# A nanobody against Fe2+ transport system protein A

The surface this nanobody covers is made of a short stretch of helix, a strand and the loops around them, with methionines and a tyrosine lying among polar and positively charged side chains. It belongs to the target, Fe2+ transport system protein A from Rhodospirillales. All structures and binding effects described here are computed, and none is measured.

Target: MIDDCNDCCGDTKNDKTLADLKAGEQSTIICISGDDSLKRRLSSMGVVKGTQISLDRKAPLGDPRAYELMGYKLSLRQAEAKQIVIEG

Starting nanobody: EVQLVESGGGVVQPGGSLRLSCAASGSISSNNVMAWYRQAPGKQRELVALITSEGNTYSADSVKGRFTISRVNAKDTVYLQMNSLRPEDTALYYCYMIEIGDYYNEEYWGQGTLVTVSS

Co-folded model of the target and the binder:
């Protein structure tokens, strides 16, 4: 069975999300748990399964926060970041 | 405001090649992602490949090794080199840009260019 690029297959309630990423940490995107509209928008910006994403060690607290992926910075609101499942 | 105009679509035999071009015009910010999407009859529009302003790329598994995305920032132009074309690559191909801002992003779509792969 071949899943969609970013679709989450199971229950994600206890998974680590991008909102849990701390300043100076890096992780890999597993899937996106939001609706189809959010999945398409995030995929358009490079937020796809397998992409490494990080939060600058000096990143300020606040909303939105600037993440780095694919050589560029992307600001994401924490409501969006909660829907992006990452490796723990 | 950004406008995207695709070109290069057409009819080609299986195993052939095509190169799609997309010219962006207007006031284009430096922080953007350009991409190609495609939509085959009866199917959902899908991401084919994307390229960031820094030149990093991603390609869908279905086209990896056959399609190459590139861009020339000085011309605000993105290309899709499509090699080893298969009938299942038949689709309307859309150029896409998303401009990345601090608080919100702006998306732009081209009109599409048709690629038909048939014997």
């Amino acid at each position: 069975m071949i899943d969609d690029c970013n679709d989450c297959c199971g229950d994600t309630k206890n998974d680590k999300t991008l909102a849990d990423l701390k300043a100076g940490e890096q992780s890999t995107i597993i899937c996106i748990s939001g609706d189809d509209s959010l999945k398409r928008r995030l995929s358009s910006m490079g937020v796809v399964k397998g992409t490494q994403i990080s939060l600058d060690r000096k990143a300020p607290l606040g909303d939105p926060r600037a993440y780095e992926l694919m050589g560029y910075k992307l600001s994401l609101r924490q409501a969006e970041a909660k829907q992006i499942v990452i490796e723990g | 405001e950004v406008q995207l105009v695709e070109s290069g679509g057409g009819v080609v035999q299986p195993g052939g090649s095509l190169r799609l071009s997309c010219a962006a015009s207007g006031s284009i910010s430096s922080n953007n992602v350009m991409a190609w999407y495609r939509q085959a009859p009866g199917k959902q529009r899908e991401l084919v490949a994307l390229i960031t302003s820094e030149g990093n790329t991603y390609s869908a598994d279905s086209v990896k090794g056959r399609f190459t995305i590139s861009r020339v920032n000085a011309k605000d132009t993105v290309y899709l080199q499509m090699n080893s074309l298969r009938p299942e690559d038949t689709a309307l191909y859309y150029c896409y840009m998303i401009e990345i801002g601090d608080y919100y992003n702006e998306e732009y779509w081209g009109q599409g260019t048709l690629v038909t792969v048939s014997s």

Numbering runs sequentially along each chain and follows no antibody scheme. At the start, the binder's CDR1 and CDR2 lie against target M70, Y72 and nearby residues. CDR3 reaches from target R40, S44 and M45 in the helix to L74, P64 and R77, while the binder's framework Y37 hydrogen-bonds to target S44.

Every mutation is in the binder. Each mutant is built on the best design so far, called the baseline, and compared with it.

## CDR3 along the strand

Q: What does Y103→R + N105→H do to the starting design?

A: It is predicted to strengthen binding and becomes the baseline. In CDR3, N105 only grazes target M45, whereas the larger histidine rests against it and hydrogen-bonds to the backbone of target S75. Binder N31 also gains a hydrogen bond to the target's K73 backbone. R103 gives up the tyrosine's contact with target P64 and its backbone bond to R77, and brings a like charge near that arginine. Histidine is thus the likelier source of the gain, though neither mutation is tested alone.

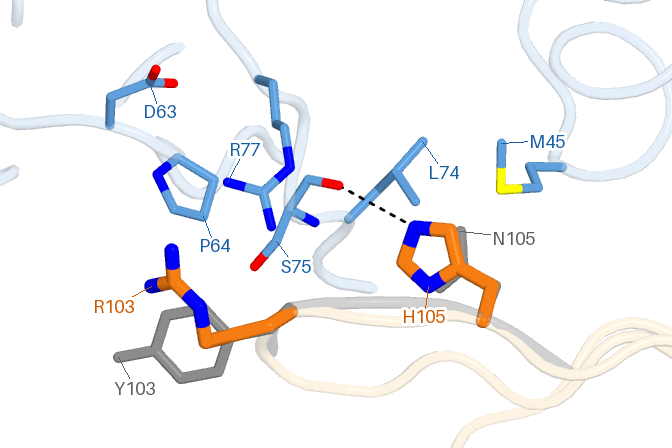
Y103→R + N105→H near target M45, P64, S75 and R77, with old side chains gray, new ones orange and target residues blue. Only one of the repeated predictions is pictured each time, with dashes for its possible hydrogen bonds; the text goes by what most predictions agree on, which may be fewer bonds.

## From the helix to the M70 loop

Q: How does N31→Q + T52→S + Y96→S fare?

A: It comes out far behind in the prediction, with no reliable placement on the target. In the baseline, N31 in CDR1 bonds to the target's K73 backbone, T52 in CDR2 bonds to the M70 backbone and touches M70 and Y72, and Y96 in CDR3 bonds to S44. Serine keeps threonine's hydroxyl but lacks its methyl group, which may cost packing.

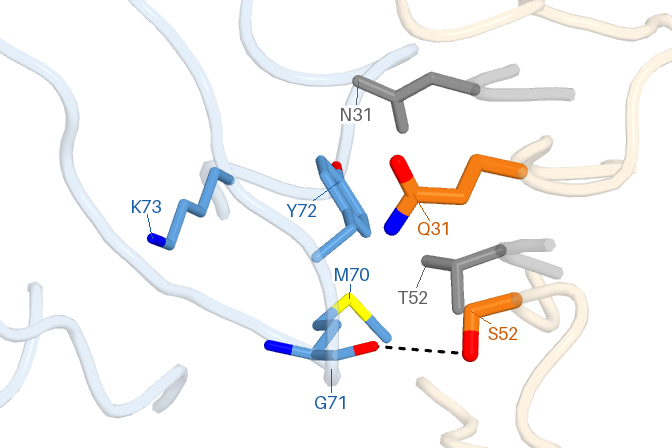
T52→S and N31→Q beside target M70, G71, Y72 and K73.

Q: What about V33→I + Y96→W?

A: The pair is predicted to weaken binding greatly, and the complex becomes uncertain. Binder V33, in CDR1, sits against target Y72, and Y96 against target S44. Both replacements are larger, so crowding is plausible, and tryptophan also lacks the tyrosine's hydroxyl.

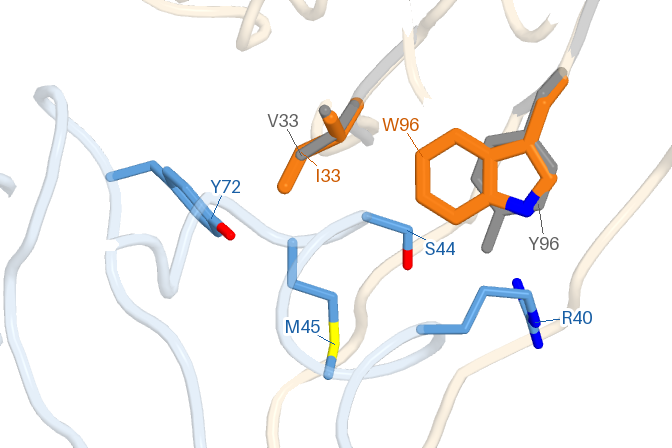
V33→I + Y96→W laid onto the baseline pose, near target R40, S44, M45 and Y72.

Q: What follows from V33→A + Y58→W + H105→T?

A: This mutant comes out behind in the prediction, and it docks differently. Position 33 leaves target Y72 and only brushes S43, while position 58, in CDR2, moves from target V48 to M70. T105 meets target K39 and R40 in place of the histidine's M45 and S75. The smaller side chains at 33 and 105 may fail to hold the original orientation.

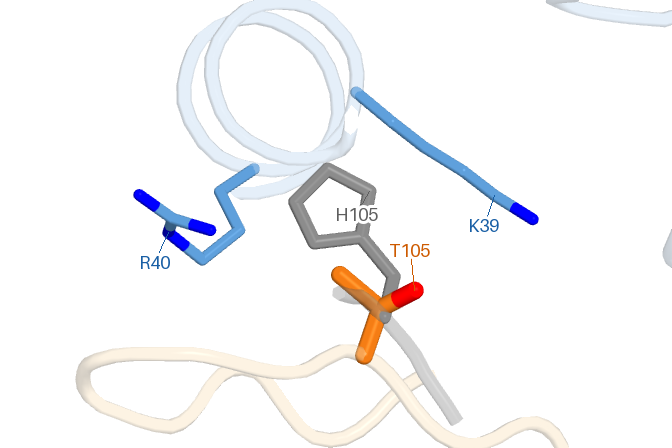
H105→T near target K39 and R40, with the old binder laid onto the new pose.

Q: How does Y58→R + Y96→Q + I98→F compare?

A: Predicted binding is much weaker, and no dependable pose emerges. The mutant puts a charge where binder Y58 covers the nonpolar target V48, replaces the tyrosine bonded to target S44, and sets a rigid ring where I98, in CDR3, fits against target M45. Any of these could be responsible.

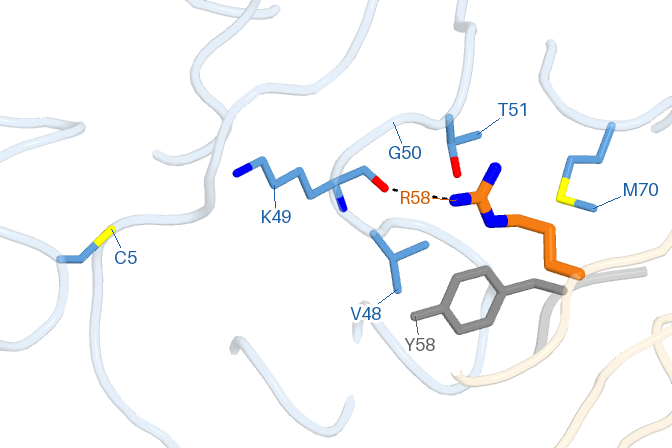
Y58→R beside target V48, K49 and M70.

Q: What is the effect of L50→E + Y96→I + D102→L?

A: It falls far behind in the prediction, with its position on the target unresolved. Binder L50, in CDR2, lies against target S44, G46 and M70, which offer a glutamate no countercharge. Isoleucine cannot reproduce Y96's hydrogen bond to target S44, and D102, in CDR3, has only faint contact with target P64 and S75 to lose.

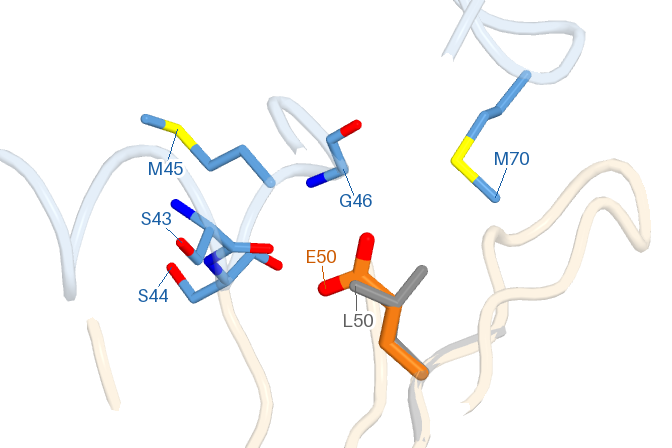
L50→E laid onto the baseline pose, near target S44, G46 and M70.

Q: What happens with T52→P + Y96→N?

A: The pair is predicted to strengthen binding and is carried forward. Proline loses the threonine's hydrogen bond but still nestles against target M70 and Y72, and it may stiffen CDR2. N96 gives up the bond to target S44 and only skims R40 and S44.

Around them, binder N56 gains a backbone-to-backbone bond with target M70, I98 reaches target S44, and the backbone of H105 bonds to target R41, while binder E54 loses its packing against target G71. Y96's bond is evidently dispensable here, so its loss may not explain the earlier setbacks.

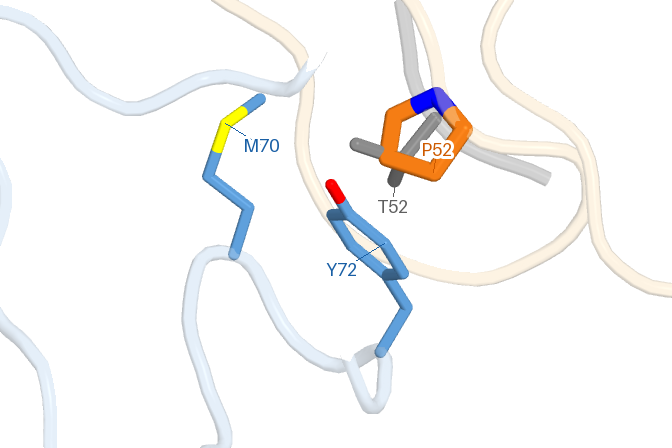
T52→P against target M70 and Y72.

## CDR1 and CDR2 around M70 and Y72

Q: Where does V33→M + L50→N + I100→G land?

A: It lands far behind in the prediction and finds no convincing pose. Binder I100, in CDR3, spans target M45, Y72 and L74, and glycine leaves nothing to fill that space. Asparagine makes position 50 polar beside target M70, and methionine lengthens the side chain facing target Y72. Lost hydrophobic packing is a likely cause.

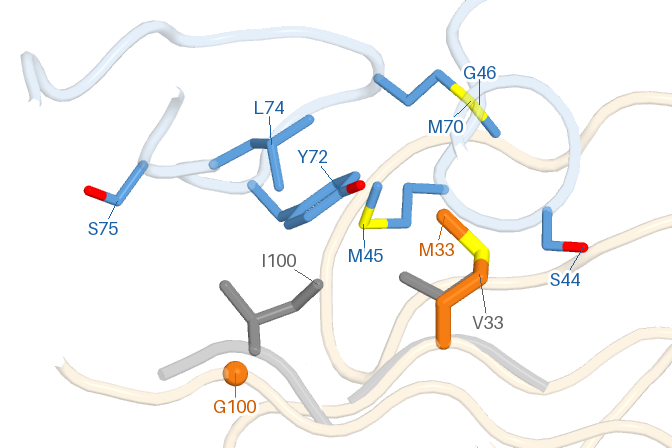
I100→G and V33→M laid onto the baseline pose, near target M45, Y72 and L74.

Q: And V33→P + P52→R?

A: These are predicted to weaken binding severely, leaving the docking in doubt. Both positions touch target Y72, and P52 also touches target M70. Arginine is long and charged for such a nonpolar site, and proline at 33 removes a backbone NH and could distort the binder's fold.

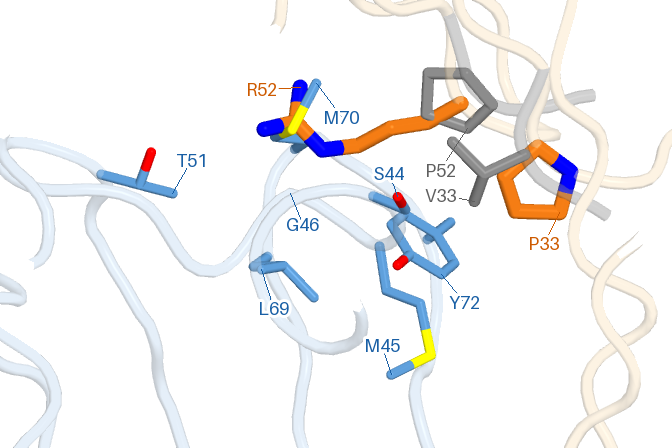
P52→R + V33→P laid onto the baseline pose, near target M45, M70 and Y72.

Q: What does N31→H + N56→P bring?

A: It brings a large drop in predicted binding, with no trustworthy complex. In the baseline, N31 bonds to the target's K73 backbone, and N56, in CDR2, touches target M70 and pairs with its backbone. Histidine may not match asparagine's geometry, and proline could disturb the backbone pairing.

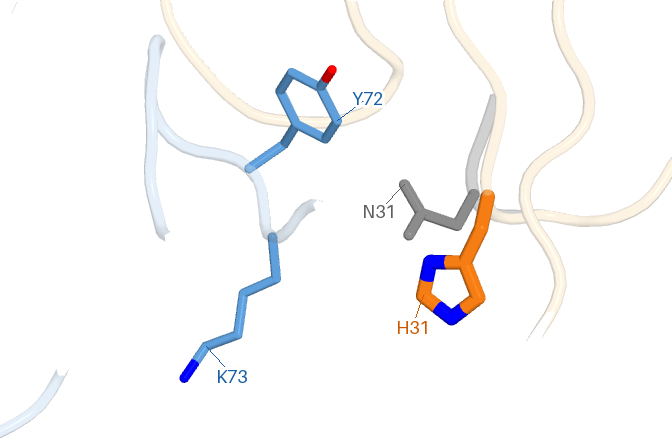
N31→H laid onto the baseline pose, beside target Y72 and K73.

Q: How does N31→D + L50→S + D102→R turn out?

A: This mutant also comes out far behind in the prediction and has no settled placement. Aspartate lacks the amide NH2 that N31 can donate to the target's K73 backbone, and serine offers little to cover target G46 and M70. Binder D102 now bonds to target S75 through its own backbone, which arginine could in principle do too, albeit with the opposite charge.

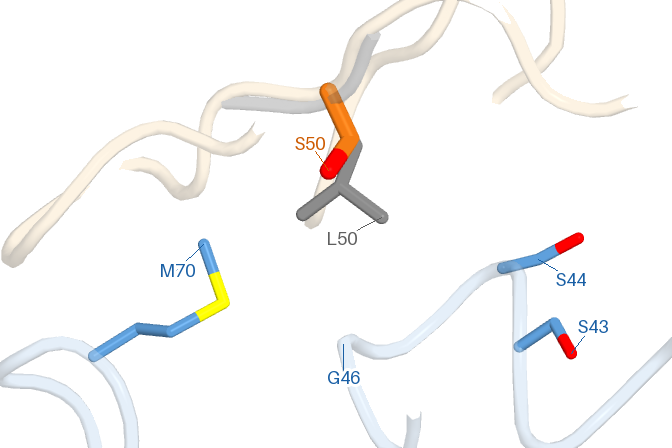
L50→S laid onto the baseline pose, near target S44, G46 and M70.

## The helix face and its nonpolar neighbours

Q: What does L50→W + I98→L + E107→F change?

A: It is predicted to weaken binding, and the nanobody shifts to another pose. E107, in CDR3, forms salt bridges with target R40 and R41, whereas phenylalanine lies against target M45, G46 and Y72. L98 moves from target S44 and M45 to Y72, and W50 keeps M70 but loses G46. The new nonpolar contacts apparently do not make up for those they displace.

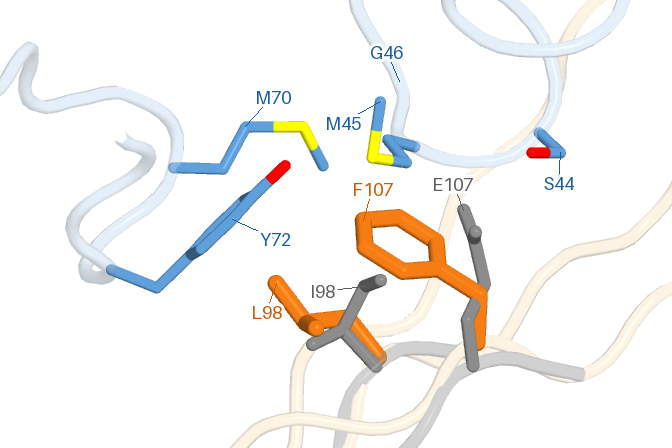
E107→F and I98→L near target M45, G46 and Y72, with the old binder laid onto the new pose.

Q: What comes of N96→W + R103→Q?

A: Binding is predicted to weaken sharply, and the pose is unreliable. Glutamine removes the like charge near target R77, which might be expected to help. Tryptophan adds bulk where N96 only skims target R40 and S44. Both mutants carrying W96 do badly, which suggests crowding without isolating it.

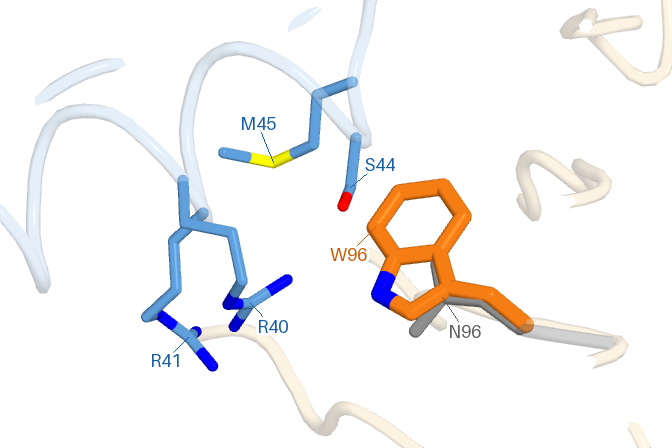
N96→W laid onto the baseline pose, near target R40, R41, S44 and M45.

Q: How about P52→L + E107→W?

A: The prediction puts it far behind, without a credible docking. Leucine is nonpolar, but bulkier and more flexible than the proline against target M70 and Y72. Tryptophan cannot form the salt bridges with target R40 and R41.

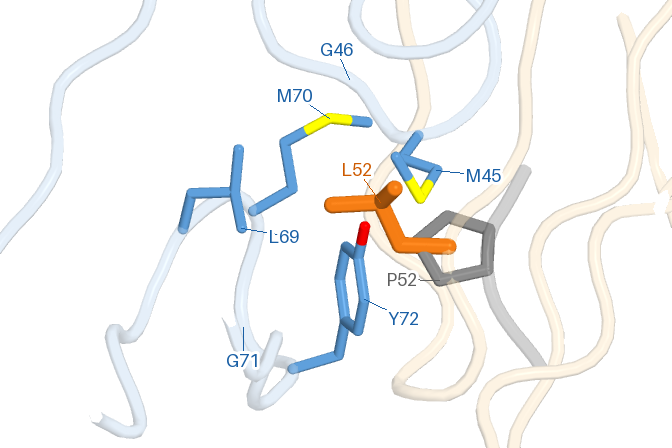
P52→L laid onto the baseline pose, beside target M70, G71 and Y72.

Q: What does L50→I + E54→Q + Y58→W do?

A: It comes out ahead in the prediction, and these CDR2 mutations join the baseline. I50 keeps target M70 but loses G46, and W58 keeps target V48 but loses M70. Q54, like the glutamate, only brushes target M70, G71 and Y72. The contacts do not explain the gain. W58 also appears in an earlier mutant that falls behind, so its companions evidently matter.

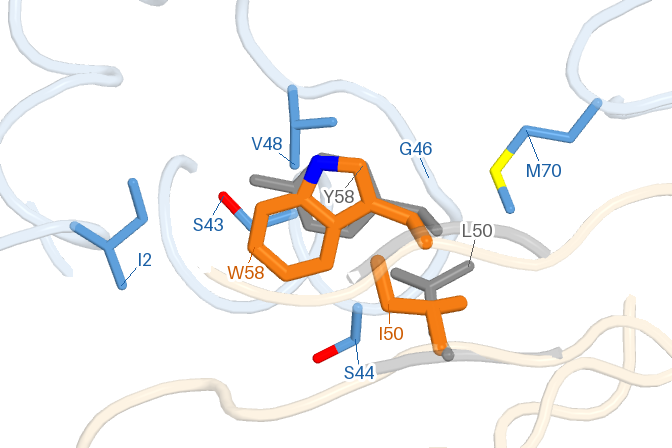
L50→I and Y58→W near target G46, V48 and M70.

## The edges of CDR2 and CDR3

Q: What is the result of G55→D + G101→R?

A: The pair is predicted to weaken binding greatly. D55 loses the glycine's faint contact with target M70 and G71, and R101 merely grazes target S75, as before. The larger changes are nearby: binder I50 leaves target M70, N56 trades its backbone pairing for a side-chain bond to the M70 backbone, and D102 loses its bond to target S75. One or both glycines may allow a loop shape that other residues disfavor.

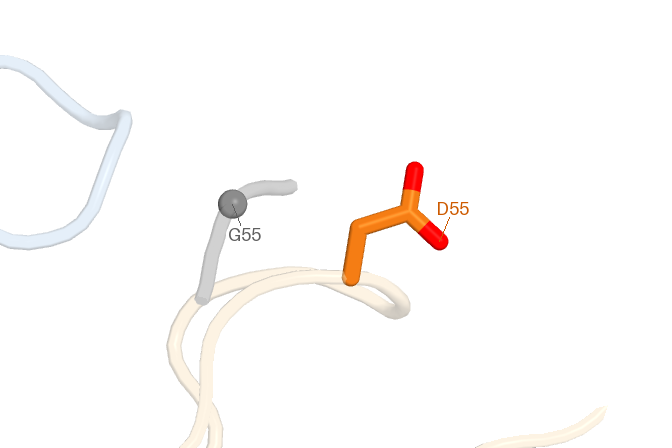
G55→D with the old binder laid onto the new pose and no target residue close enough to draw.

Q: How does N56→G + R103→L + H105→D perform?

A: It ends up far behind in the prediction. G56 keeps the backbone pairing with target M70 but loses the side-chain contact. L103 drops the bond that R103 now makes to the target's D63 backbone and hardly reaches R77. D105 gains a salt bridge with target R41 but gives up the histidine's hold on M45, L74 and S75. Binder N31 and D102 also lose their bonds to target K73 and S75, so the new salt bridge seems a poor trade for the strand.

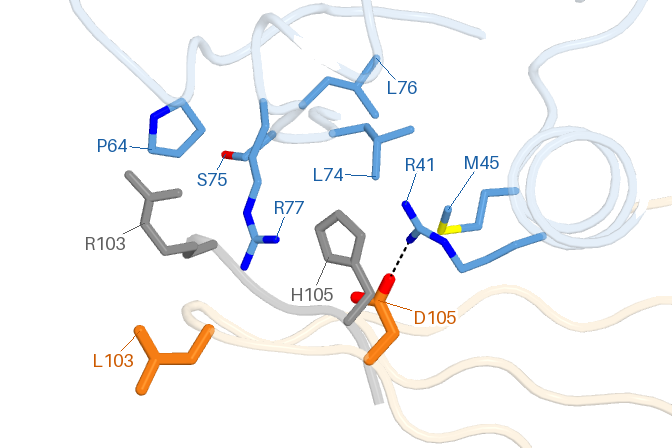
H105→D and R103→L near target R41, M45, L74, S75 and R77.

Q: What does T57→I + D102→E do?

A: Predicted binding is essentially unchanged, and the baseline stays. Position 57, in CDR2, only brushes target M70 with either side chain. E102 keeps the bond to target S75, as suits a contact made by the binder's backbone. Binder R103 gains a salt bridge with target D63 and Y104 meets target R77, with no clear net benefit.

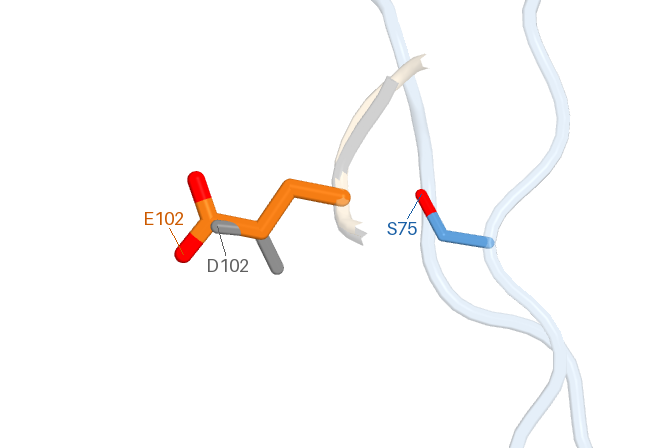
D102→E beside target S75.

## What this target wants from a binder

The best design carries L50→I + T52→P + E54→Q + Y58→W + Y96→N + Y103→R + N105→H and comes out far ahead of the start in the prediction, with a confidently modelled interface.

Final nanobody: EVQLVESGGGVVQPGGSLRLSCAASGSISSNNVMAWYRQAPGKQRELVAIIPSQGNTWSADSVKGRFTISRVNAKDTVYLQMNSLRPEDTALYYCNMIEIGDRYHEEYWGQGTLVTVSS

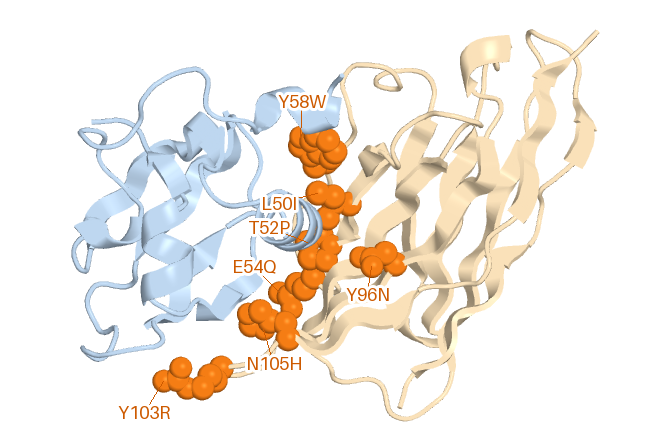
The final complex, with the target pale blue, the binder pale orange and side chains that differ from the start as orange spheres.

Every mutant combines mutations, so preferences at single positions are inferences. The predictions favor compact nonpolar side chains at the centre: binder V33, I50 and P52 against target M70 and Y72, and I98 and I100 over target M45. An aromatic residue at binder position 58 covers target V48, and a small asparagine is accommodated at 96.

Around that centre, they favor hydrogen bonds to the target's backbone, from binder N31 to K73, N56 to M70, R103 to D63 and H105 to S75, with the histidine also covering target M45 and L74. On the helix, the acidic binder E107 pairs with target R40 and R41, supported by framework Y37 and W109 at R40. Binder positions 57 and 102 appear to tolerate modest changes.

The predictions disfavor mutants that put polar residues at binder position 50, bulk at 33, 52 or 96, or an aromatic ring at 107. They also disfavor those that strip away I100 or H105, or replace the loop glycines at 55 and 101 together.